# Design review of a minibinder against a Bacillales phage protein

The target was a phage protein from Bacillales, or possibly one domain of it: MSKMAIKISTNGPFSKCVVPLRKYTGLGITDIKNKIENKEFFAETDANDIDEMENLKGLVDNLLKLGAEVKIFDSDEYGEGIFDYQEISYDEFINNIDRLKEIMEELQDYNDALSDEV

The starting design was a 66-residue minibinder: NKEDIRERIRIYRRILNQIGKELVKKVIELKGEGKSSEEILEAVKQLILEMKFLIKQIEKLEKELQ

Co-folded model of the target and the binder:
């Protein structure tokens, strides 16, 4: 399964970021603080799910607006070396979402063309 | 633009992998329910067609890289 995730820098405005992070993750404030301090991943997201990816984008955009330093990671989809996360840029992240939408529309159009009209 | 083509291939492959896993899961579930081979094939027919479409798109893009 392919996933995307984020990390939040310890240098960011923690008190402002805790609200959206708590709302998004359901974690308590202490857990969020520990995950930031330990440089753990937040918001692991199915990279093939447009709705989940849009929700992740909303979180990233909100955190950036609040002044957080957000790192975005993409994982390898295939294999035994399971979530080999690699950092990607914000632009790469946005392009990925746009391409995912385009490809899902192509697939939907293909499926619609196969359907008989009643 | 070769970088854009490689990105599209990667995303097609991710979707292909997910549909393949959905196919296997659905076959196992339907076998567990005692469904016939014909009932199972009909239930997964759409997933098979989607996978074939995605494979064709990947093949087209791979030729553009060469």
């Amino acid at each position: 399964m392919s996933k995307m995730a984020i990390k939040i820098s310890t240098n960011g405005p923690f008190s402002k970021c805790v609200v959206p992070l708590r709302k998004y993750t359901g974690l308590g404030i202490t857990d969020i603080k520990n995950k930031i301090e330990n440089k753990e991943f937040f918001a692991e997201t199915d990279a093939n799910d447009i709705d989940e990816m849009e929700n992740l984008k909303g979180l990233v955009d909100n955190l950036l607006k609040l002044g957080a330093e957000v790192k975005i990671f993409d994982s390898d989809e295939y294999g035994e070396g399971i979530f080999d996360y690699q950092e990607i840029s914000y632009d790469e992240f946005i392009n990925n979402i746009d391409r995912l939408k385009e490809i899902m529309e192509e697939l939907q159009d293909y499926n619609d063309a196969l359907s008989d009209e009643v | 633009n070769k970088e854009d083509i490689r990105e599209r291939i990667r995303i097609y492959r991710r979707i292909l992998n997910q549909i393949g896993k959905e196919l296997v899961k659905k076959v196992i579930e339907l076998k567990g329910e005692g469904k016939s081979s014909e009932e199972i094939l009909e239930a997964v027919k759409q997933l098979i067609l989607e996978m074939k479409f995605l494979i064709k798109q990947i093949e087209k893009l791979e030729k553009e890289l060469q």

All structures and binding outcomes described here were computed, and none was measured in an assay.

The site had two parts. A helical stretch of the target, from N96 to L114, presented nonpolar L100, I103, M104 and L107 among charged R99, E102 and E106. Beside it lay a polar patch comprising the target's N-terminus, N48 and acidic D74, D76 and E77. Binder helix 1 spanned both parts, while helix 2 met target L107, Y110, N111 and L114. Each trial was made on the running best and compared with it.

## Helix 1 against the target's nonpolar stripe

Trial 1, I15S, gave a large predicted loss. Binder I15 had rested against target L100, I103 and M104, and the serine variant could not be docked with confidence. A small hydroxyl side chain probably left this nonpolar surface poorly covered.

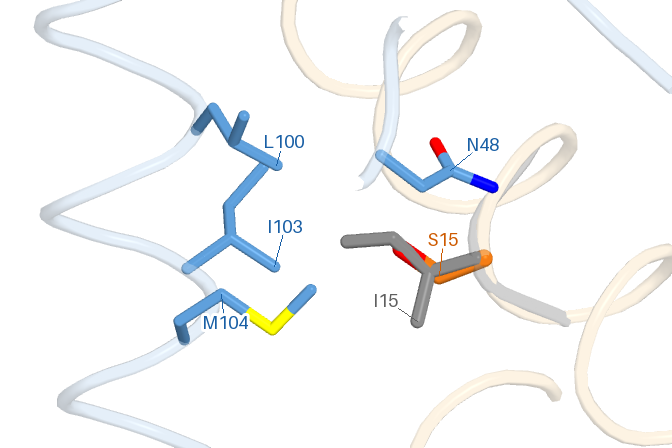
I15S overlaid on the earlier design's pose, with the old side chain in gray, the new one in orange, and target N48, L100, I103 and M104 in blue. In every panel, a dashed line is a polar contact in that particular model; the text counts only contacts that most of the models share.

In trial 2, Y12W was strongly disfavored by the calculation. Binder Y12 had lain against target I103 and hydrogen-bonded to E106. Tryptophan is bulkier and lacks the hydroxyl, so either shape or bonding may have suffered, but there was no reliable pose to distinguish them.

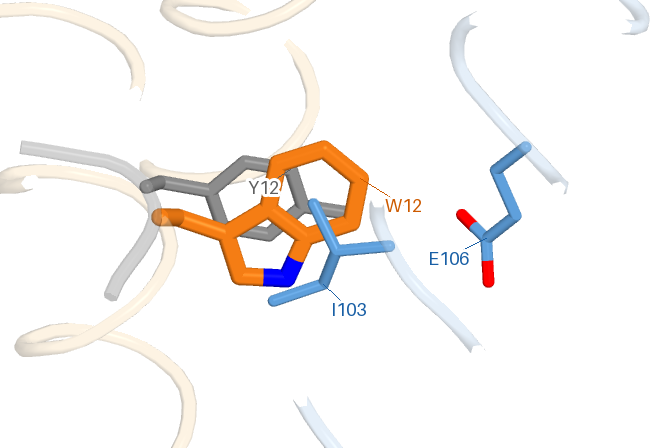
Binder mutation Y12W beside target I103 and E106.

## Helix 2 and the polar margins

Q46E, in trial 3, came out about level in the prediction and was not kept. Both glutamine and glutamate only grazed target N111, so the added charge had little to act on. A new salt bridge from binder K21 to target E77 brought no evident benefit.

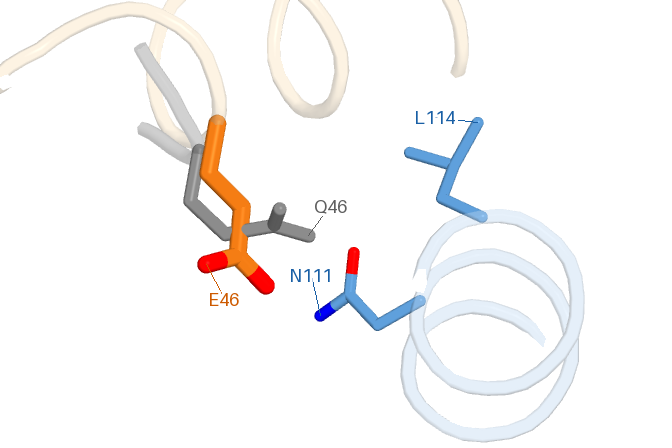
Binder mutation Q46E near target N111 and L114.

Trial 4 introduced N17E, which was predicted to impair binding. Binder N17 had hydrogen-bonded to target E77, whereas glutamate placed a negative charge beside that carboxylate. Exchanging a hydrogen bond for repulsion was the likely cost.

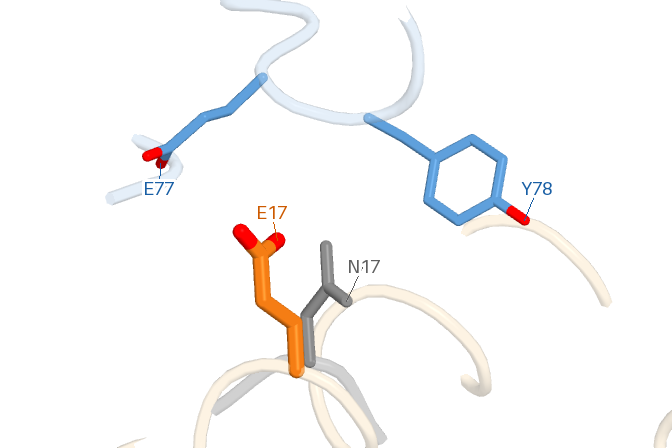
Binder mutation N17E near target E77 and Y78.

With F53M, trial 5 came out far behind in the prediction. The ring of binder F53 had packed against target L107 and Y110, and no dependable pose emerged with methionine. Hydrophobicity alone seemed insufficient, perhaps because a flexible chain cannot supply a ring's broad, rigid face.

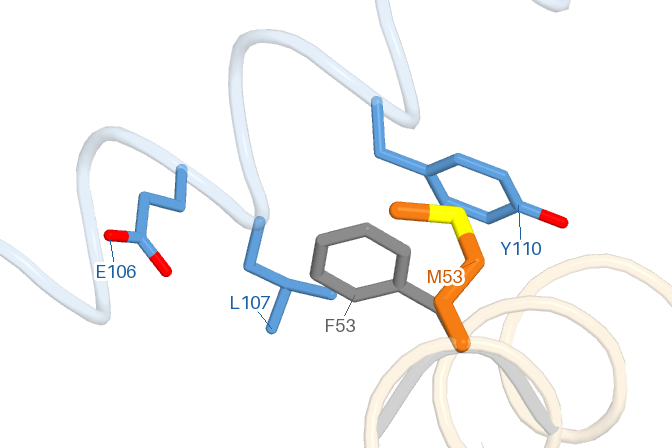
F53M laid onto the earlier design's pose, with target E106, L107 and Y110.

Trial 6, E50Q, gave a predicted gain and became the running best. Like the glutamate, binder Q50 lay against target L107 and N111 and hydrogen-bonded to N111. A neutral amide may have been cheaper to shield from water beside a leucine. Elsewhere, binder R14 exchanged its salt bridge with target D74 for new contacts with A47 and N48, so the cause was not necessarily local.

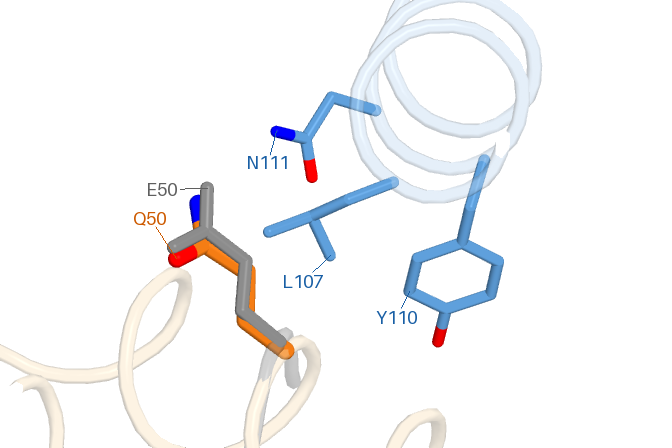
Binder mutation E50Q among target L107, Y110 and N111.

The pair D4E/L49I in trial 7 was inferior by the score. Binder D4 had formed a salt bridge with target R99, but E4 found no steady partner. Binder I49 packed against target Y110 and L114 without the backbone hydrogen bond that L49 had made to Y110. New salt bridges from binder R8 and R14 apparently did not compensate, and neither mutation could be blamed alone.

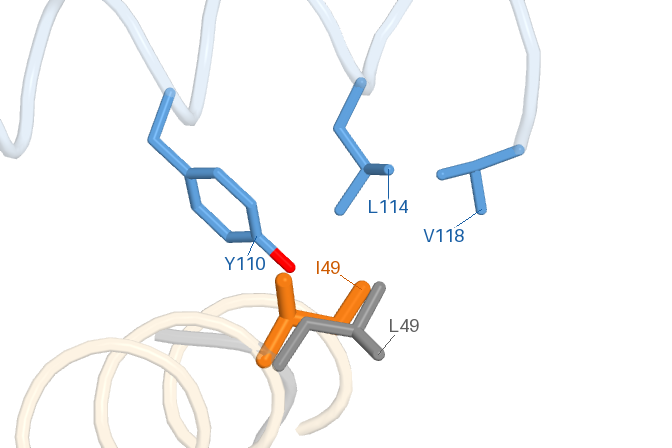
Binder mutation L49I with target Y110, L114 and V118.

Trial 8 tested F53Y, and the prediction was essentially unchanged. Tyrosine kept the contact with target Y110, lost that with L107, and leaned on and hydrogen-bonded to E106, while binder R14 returned to target D74. The even trade suggested that either ring could serve here. Phenylalanine stayed.

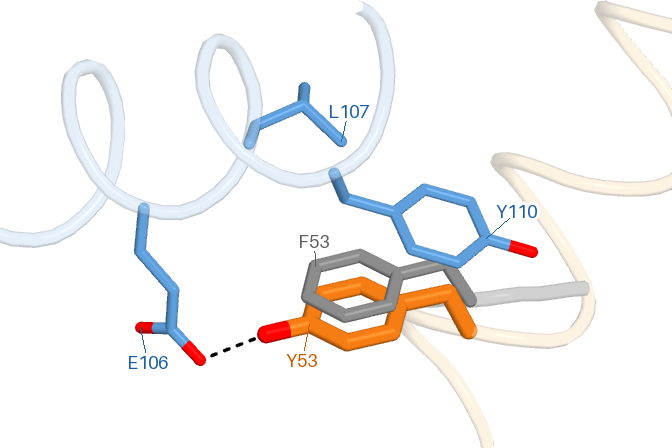
Binder mutation F53Y against target E106, L107 and Y110.

## Helix 1 between target R99 and the acidic patch

R8W, in trial 9, was favored by the calculation and joined E50Q in the running best. Binder R8 had paired with target E102 but also sat close to the positive R99. Tryptophan instead spread across target R99, E102 and I103, plausibly relieving repulsion while covering the nonpolar portions of those side chains. Binder R14 also shifted, regaining its salt bridge with target D74.

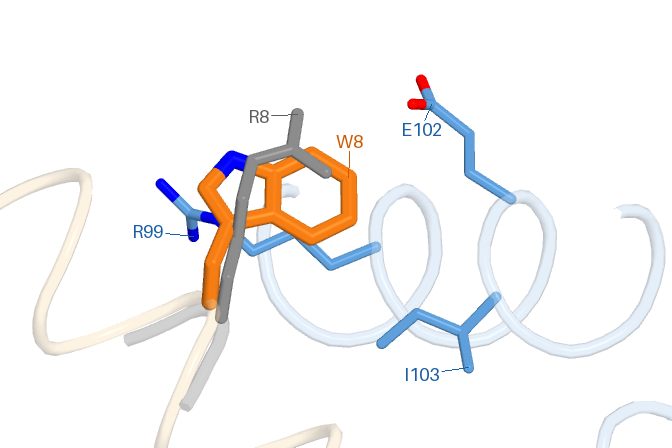
Binder mutation R8W beside target R99, E102 and I103.

Trial 10, R10P, produced a predicted loss. In the running best, binder R10 formed salt bridges with target D74 and D76, whereas proline made no lasting contact. Proline also lacks the backbone NH that a helix uses for hydrogen bonding, so both lost charge pairing and a disturbed helix 1 may have contributed.

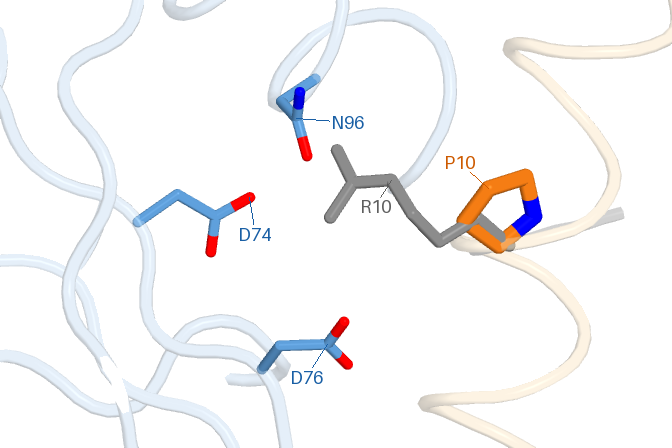
Binder mutation R10P near target D74, D76 and N96.

The calculation was indifferent to D4S in trial 11, and aspartate was retained. The salt bridge from binder D4 to target R99 became a hydrogen bond from serine. A short polar side chain seemed adequate here, with or without a charge.

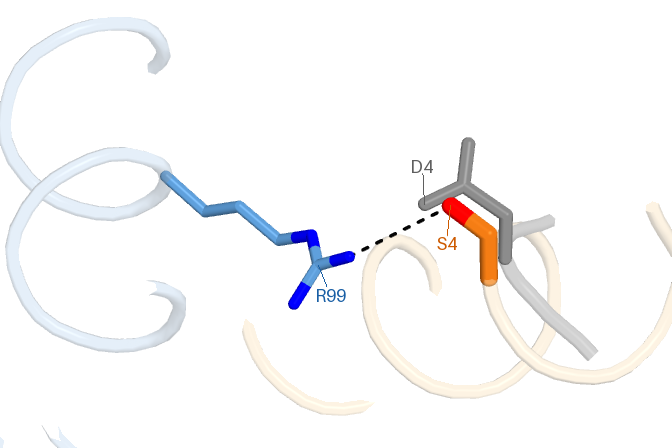
Binder mutation D4S next to target R99.

In trial 12, I11Q was predicted to improve binding and was carried forward. Binder I11 had touched target R99 and I103. Glutamine preserved that packing, extended it to target N96, and hydrogen-bonded to R99 and the N96 backbone. Its methylenes and amide tip probably suited this boundary between nonpolar and polar surface. Meanwhile, binder E7 replaced D4 as the salt-bridge partner of target R99.

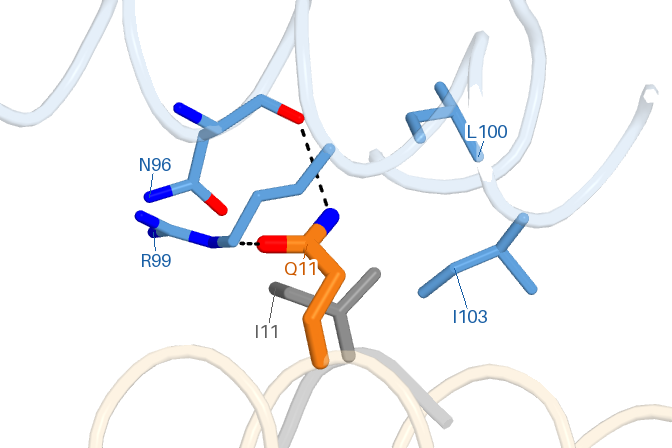
Binder mutation I11Q among target N96, R99, L100 and I103.

Trial 13, R13K, was about equal by the score and was not adopted. Neither side chain engaged the target steadily, and the exchange preserved the binder's charge.

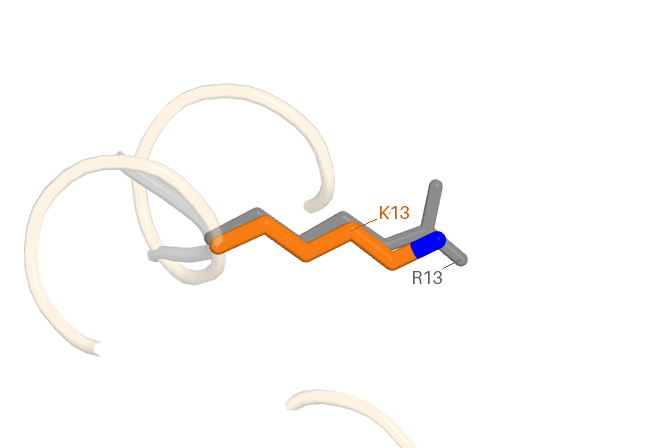
Binder mutation R13K, with no target residue close enough to be drawn.

Trial 14 combined R10K/R14V and came out far behind in the prediction. Binder R14 had contacted target S2, A47 and N48, formed salt bridges with D74 and D76, and hydrogen-bonded to N96. Valine retained only packing against N48, which binder Q18 lost. Binder R10 had no steady contact by this stage, and K10 gained a salt bridge with target D76. The contacts pointed toward R14V as the costlier mutation, although it was not tested alone.

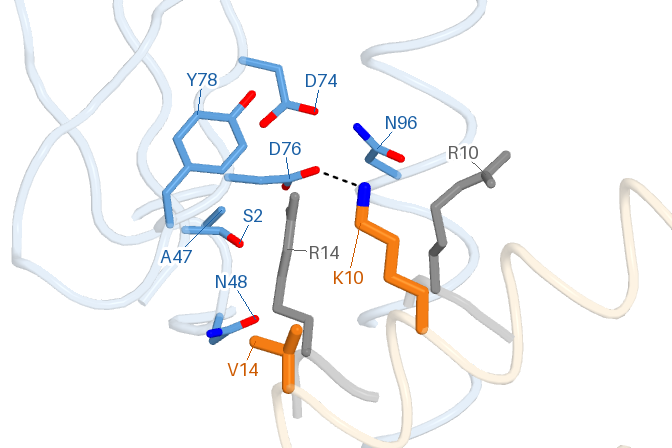
Binder mutations R10K/R14V with target S2, N48, D74, D76 and N96.

R14K, in trial 15, made no appreciable difference to the prediction, so arginine stayed. Lysine had a narrower set of partners but still touched target S2, made a backbone hydrogen bond to N48 and paired with D74. This suggested that a long, positive side chain mattered more than arginine's full network.

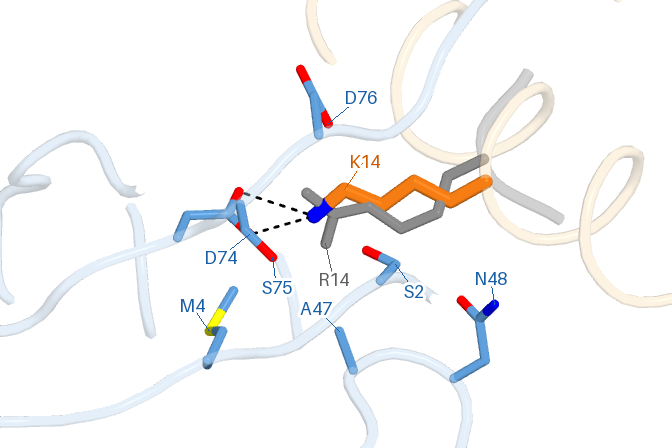
Binder mutation R14K near target S2, A47, N48, D74 and D76.

## Aromatic contacts along the target helix

Trial 16 repeated F53M on the updated running best and again gave a large predicted loss. Binder F53 now lay against target E106, L107 and Y110, and the methionine variant could not be placed reliably. The mutations accumulated since trial 5 had apparently not relieved the dependence on this ring.

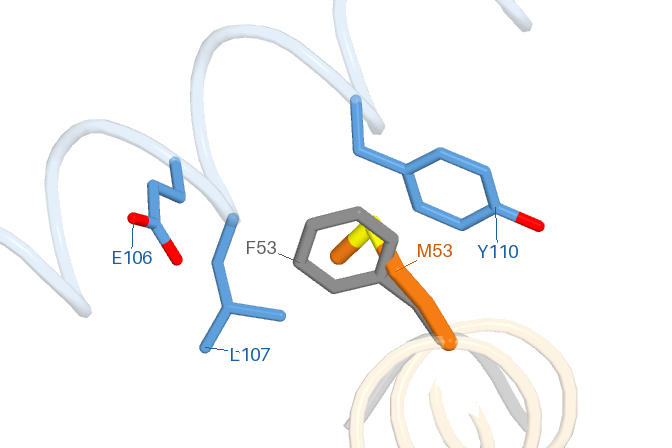
F53M superimposed on the earlier design's pose, beside target E106, L107 and Y110.

W8D, in trial 17, was far inferior by the score. Aspartate formed a salt bridge with target R99 but gave up tryptophan's coverage of R99, E102 and I103. Binder E7 and Q11 also lost their polar bonds to target R99, and Q11 no longer touched I103. With both arginine and aspartate trailing tryptophan, broad packing appeared more valuable at position 8 than a charge pair of either sign.

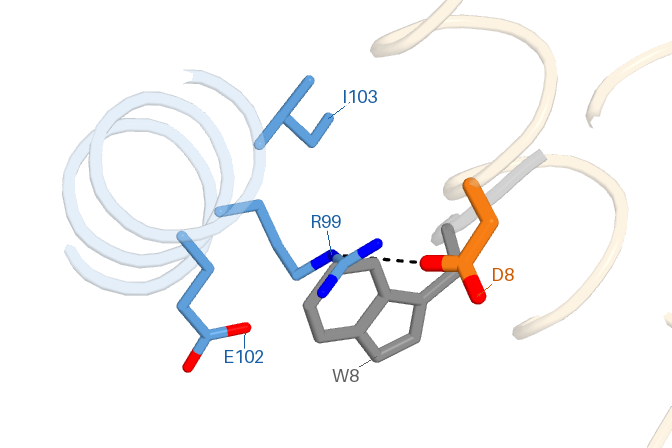
Binder mutation W8D against target R99, E102 and I103.

## The outer contacts of helix 1

Trial 18, E7L, roughly tied with the running best in the prediction and was set aside. Binder E7 had paired with target R99 while lying near the negative E92, and leucine only brushed them. Removing an attraction and a repulsion together may have had little net effect.

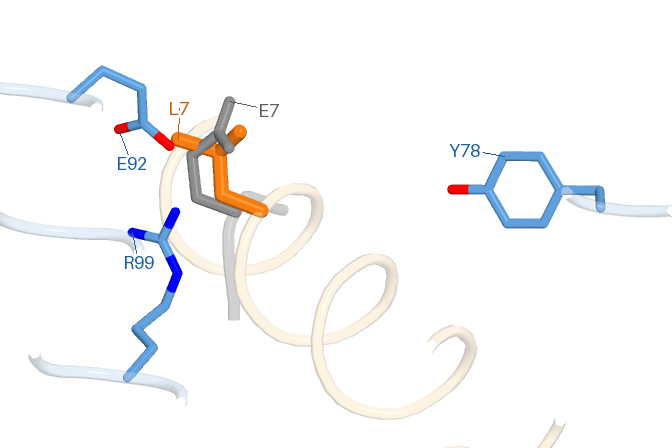
Binder mutation E7L near target Y78, E92 and R99.

In trial 19, Q18G/K21E came out ahead in the prediction, and both mutations were kept. Binder Q18 had packed against and hydrogen-bonded to target N48, which glycine scarcely reached. Binder K21 had only skimmed target M1, whereas glutamate hydrogen-bonded to its backbone. An acidic group may have suited the target's N-terminus, but neither mutation was isolated. Since binder Q11 also lost its contacts with target N96, the contacts did not fully explain the gain.

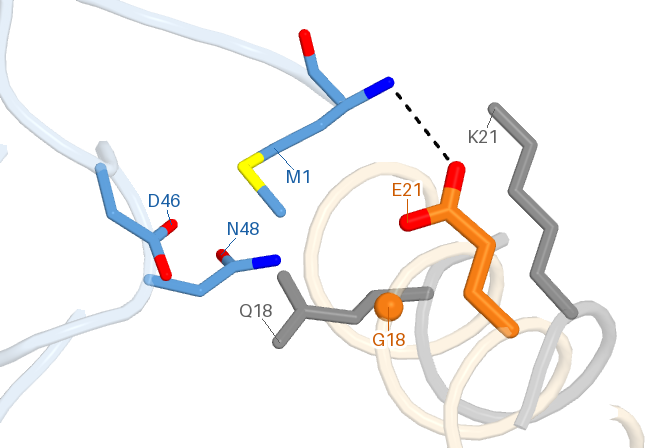
Binder mutations Q18G/K21E with target M1, D46 and N48.

## The interface as a whole

The overall best design carried R8W/I11Q/Q18G/K21E/E50Q. It was far superior to the start by the score, and its interface was predicted with confidence.

Its sequence was: NKEDIREWIRQYRRILNGIGEELVKKVIELKGEGKSSEEILEAVKQLILQMKFLIKQIEKLEKELQ

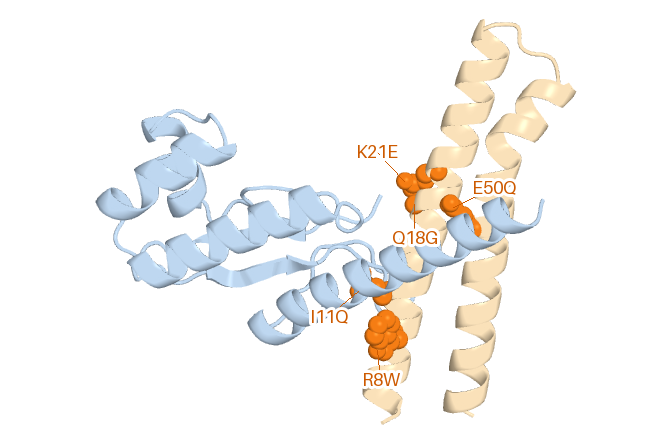
The final complex, with the target in pale blue, the binder in pale orange and the side chains that differ from the start as orange spheres.

Along the target helix, the predictions favored broad nonpolar and aromatic coverage. Binder W8 lay over target R99, E102 and I103, binder Y12 met target I103 and E106, and binder I15 covered target L100, I103 and M104. At binder position 53, either phenylalanine or tyrosine served against target Y110. Where nonpolar surface met polar groups, at binder positions 11 and 50, the preference was for glutamine, which could both pack and hydrogen-bond.

At the polar patch, the predictions favored arginine or lysine at binder position 14, reaching target D74, and binder G18 and E21 as a pair near target N48 and M1. Binder positions 4, 7, 13 and 46 tolerated the mutations tried there singly.

The calculation disfavored serine at binder position 15, tryptophan at 12, methionine at 53, aspartate at 8, proline at 10, and a negative charge at 17 beside target E77. It also disfavored the pairs D4E/L49I and R10K/R14V, the first a reminder that even conservative exchanges could cost predicted binding.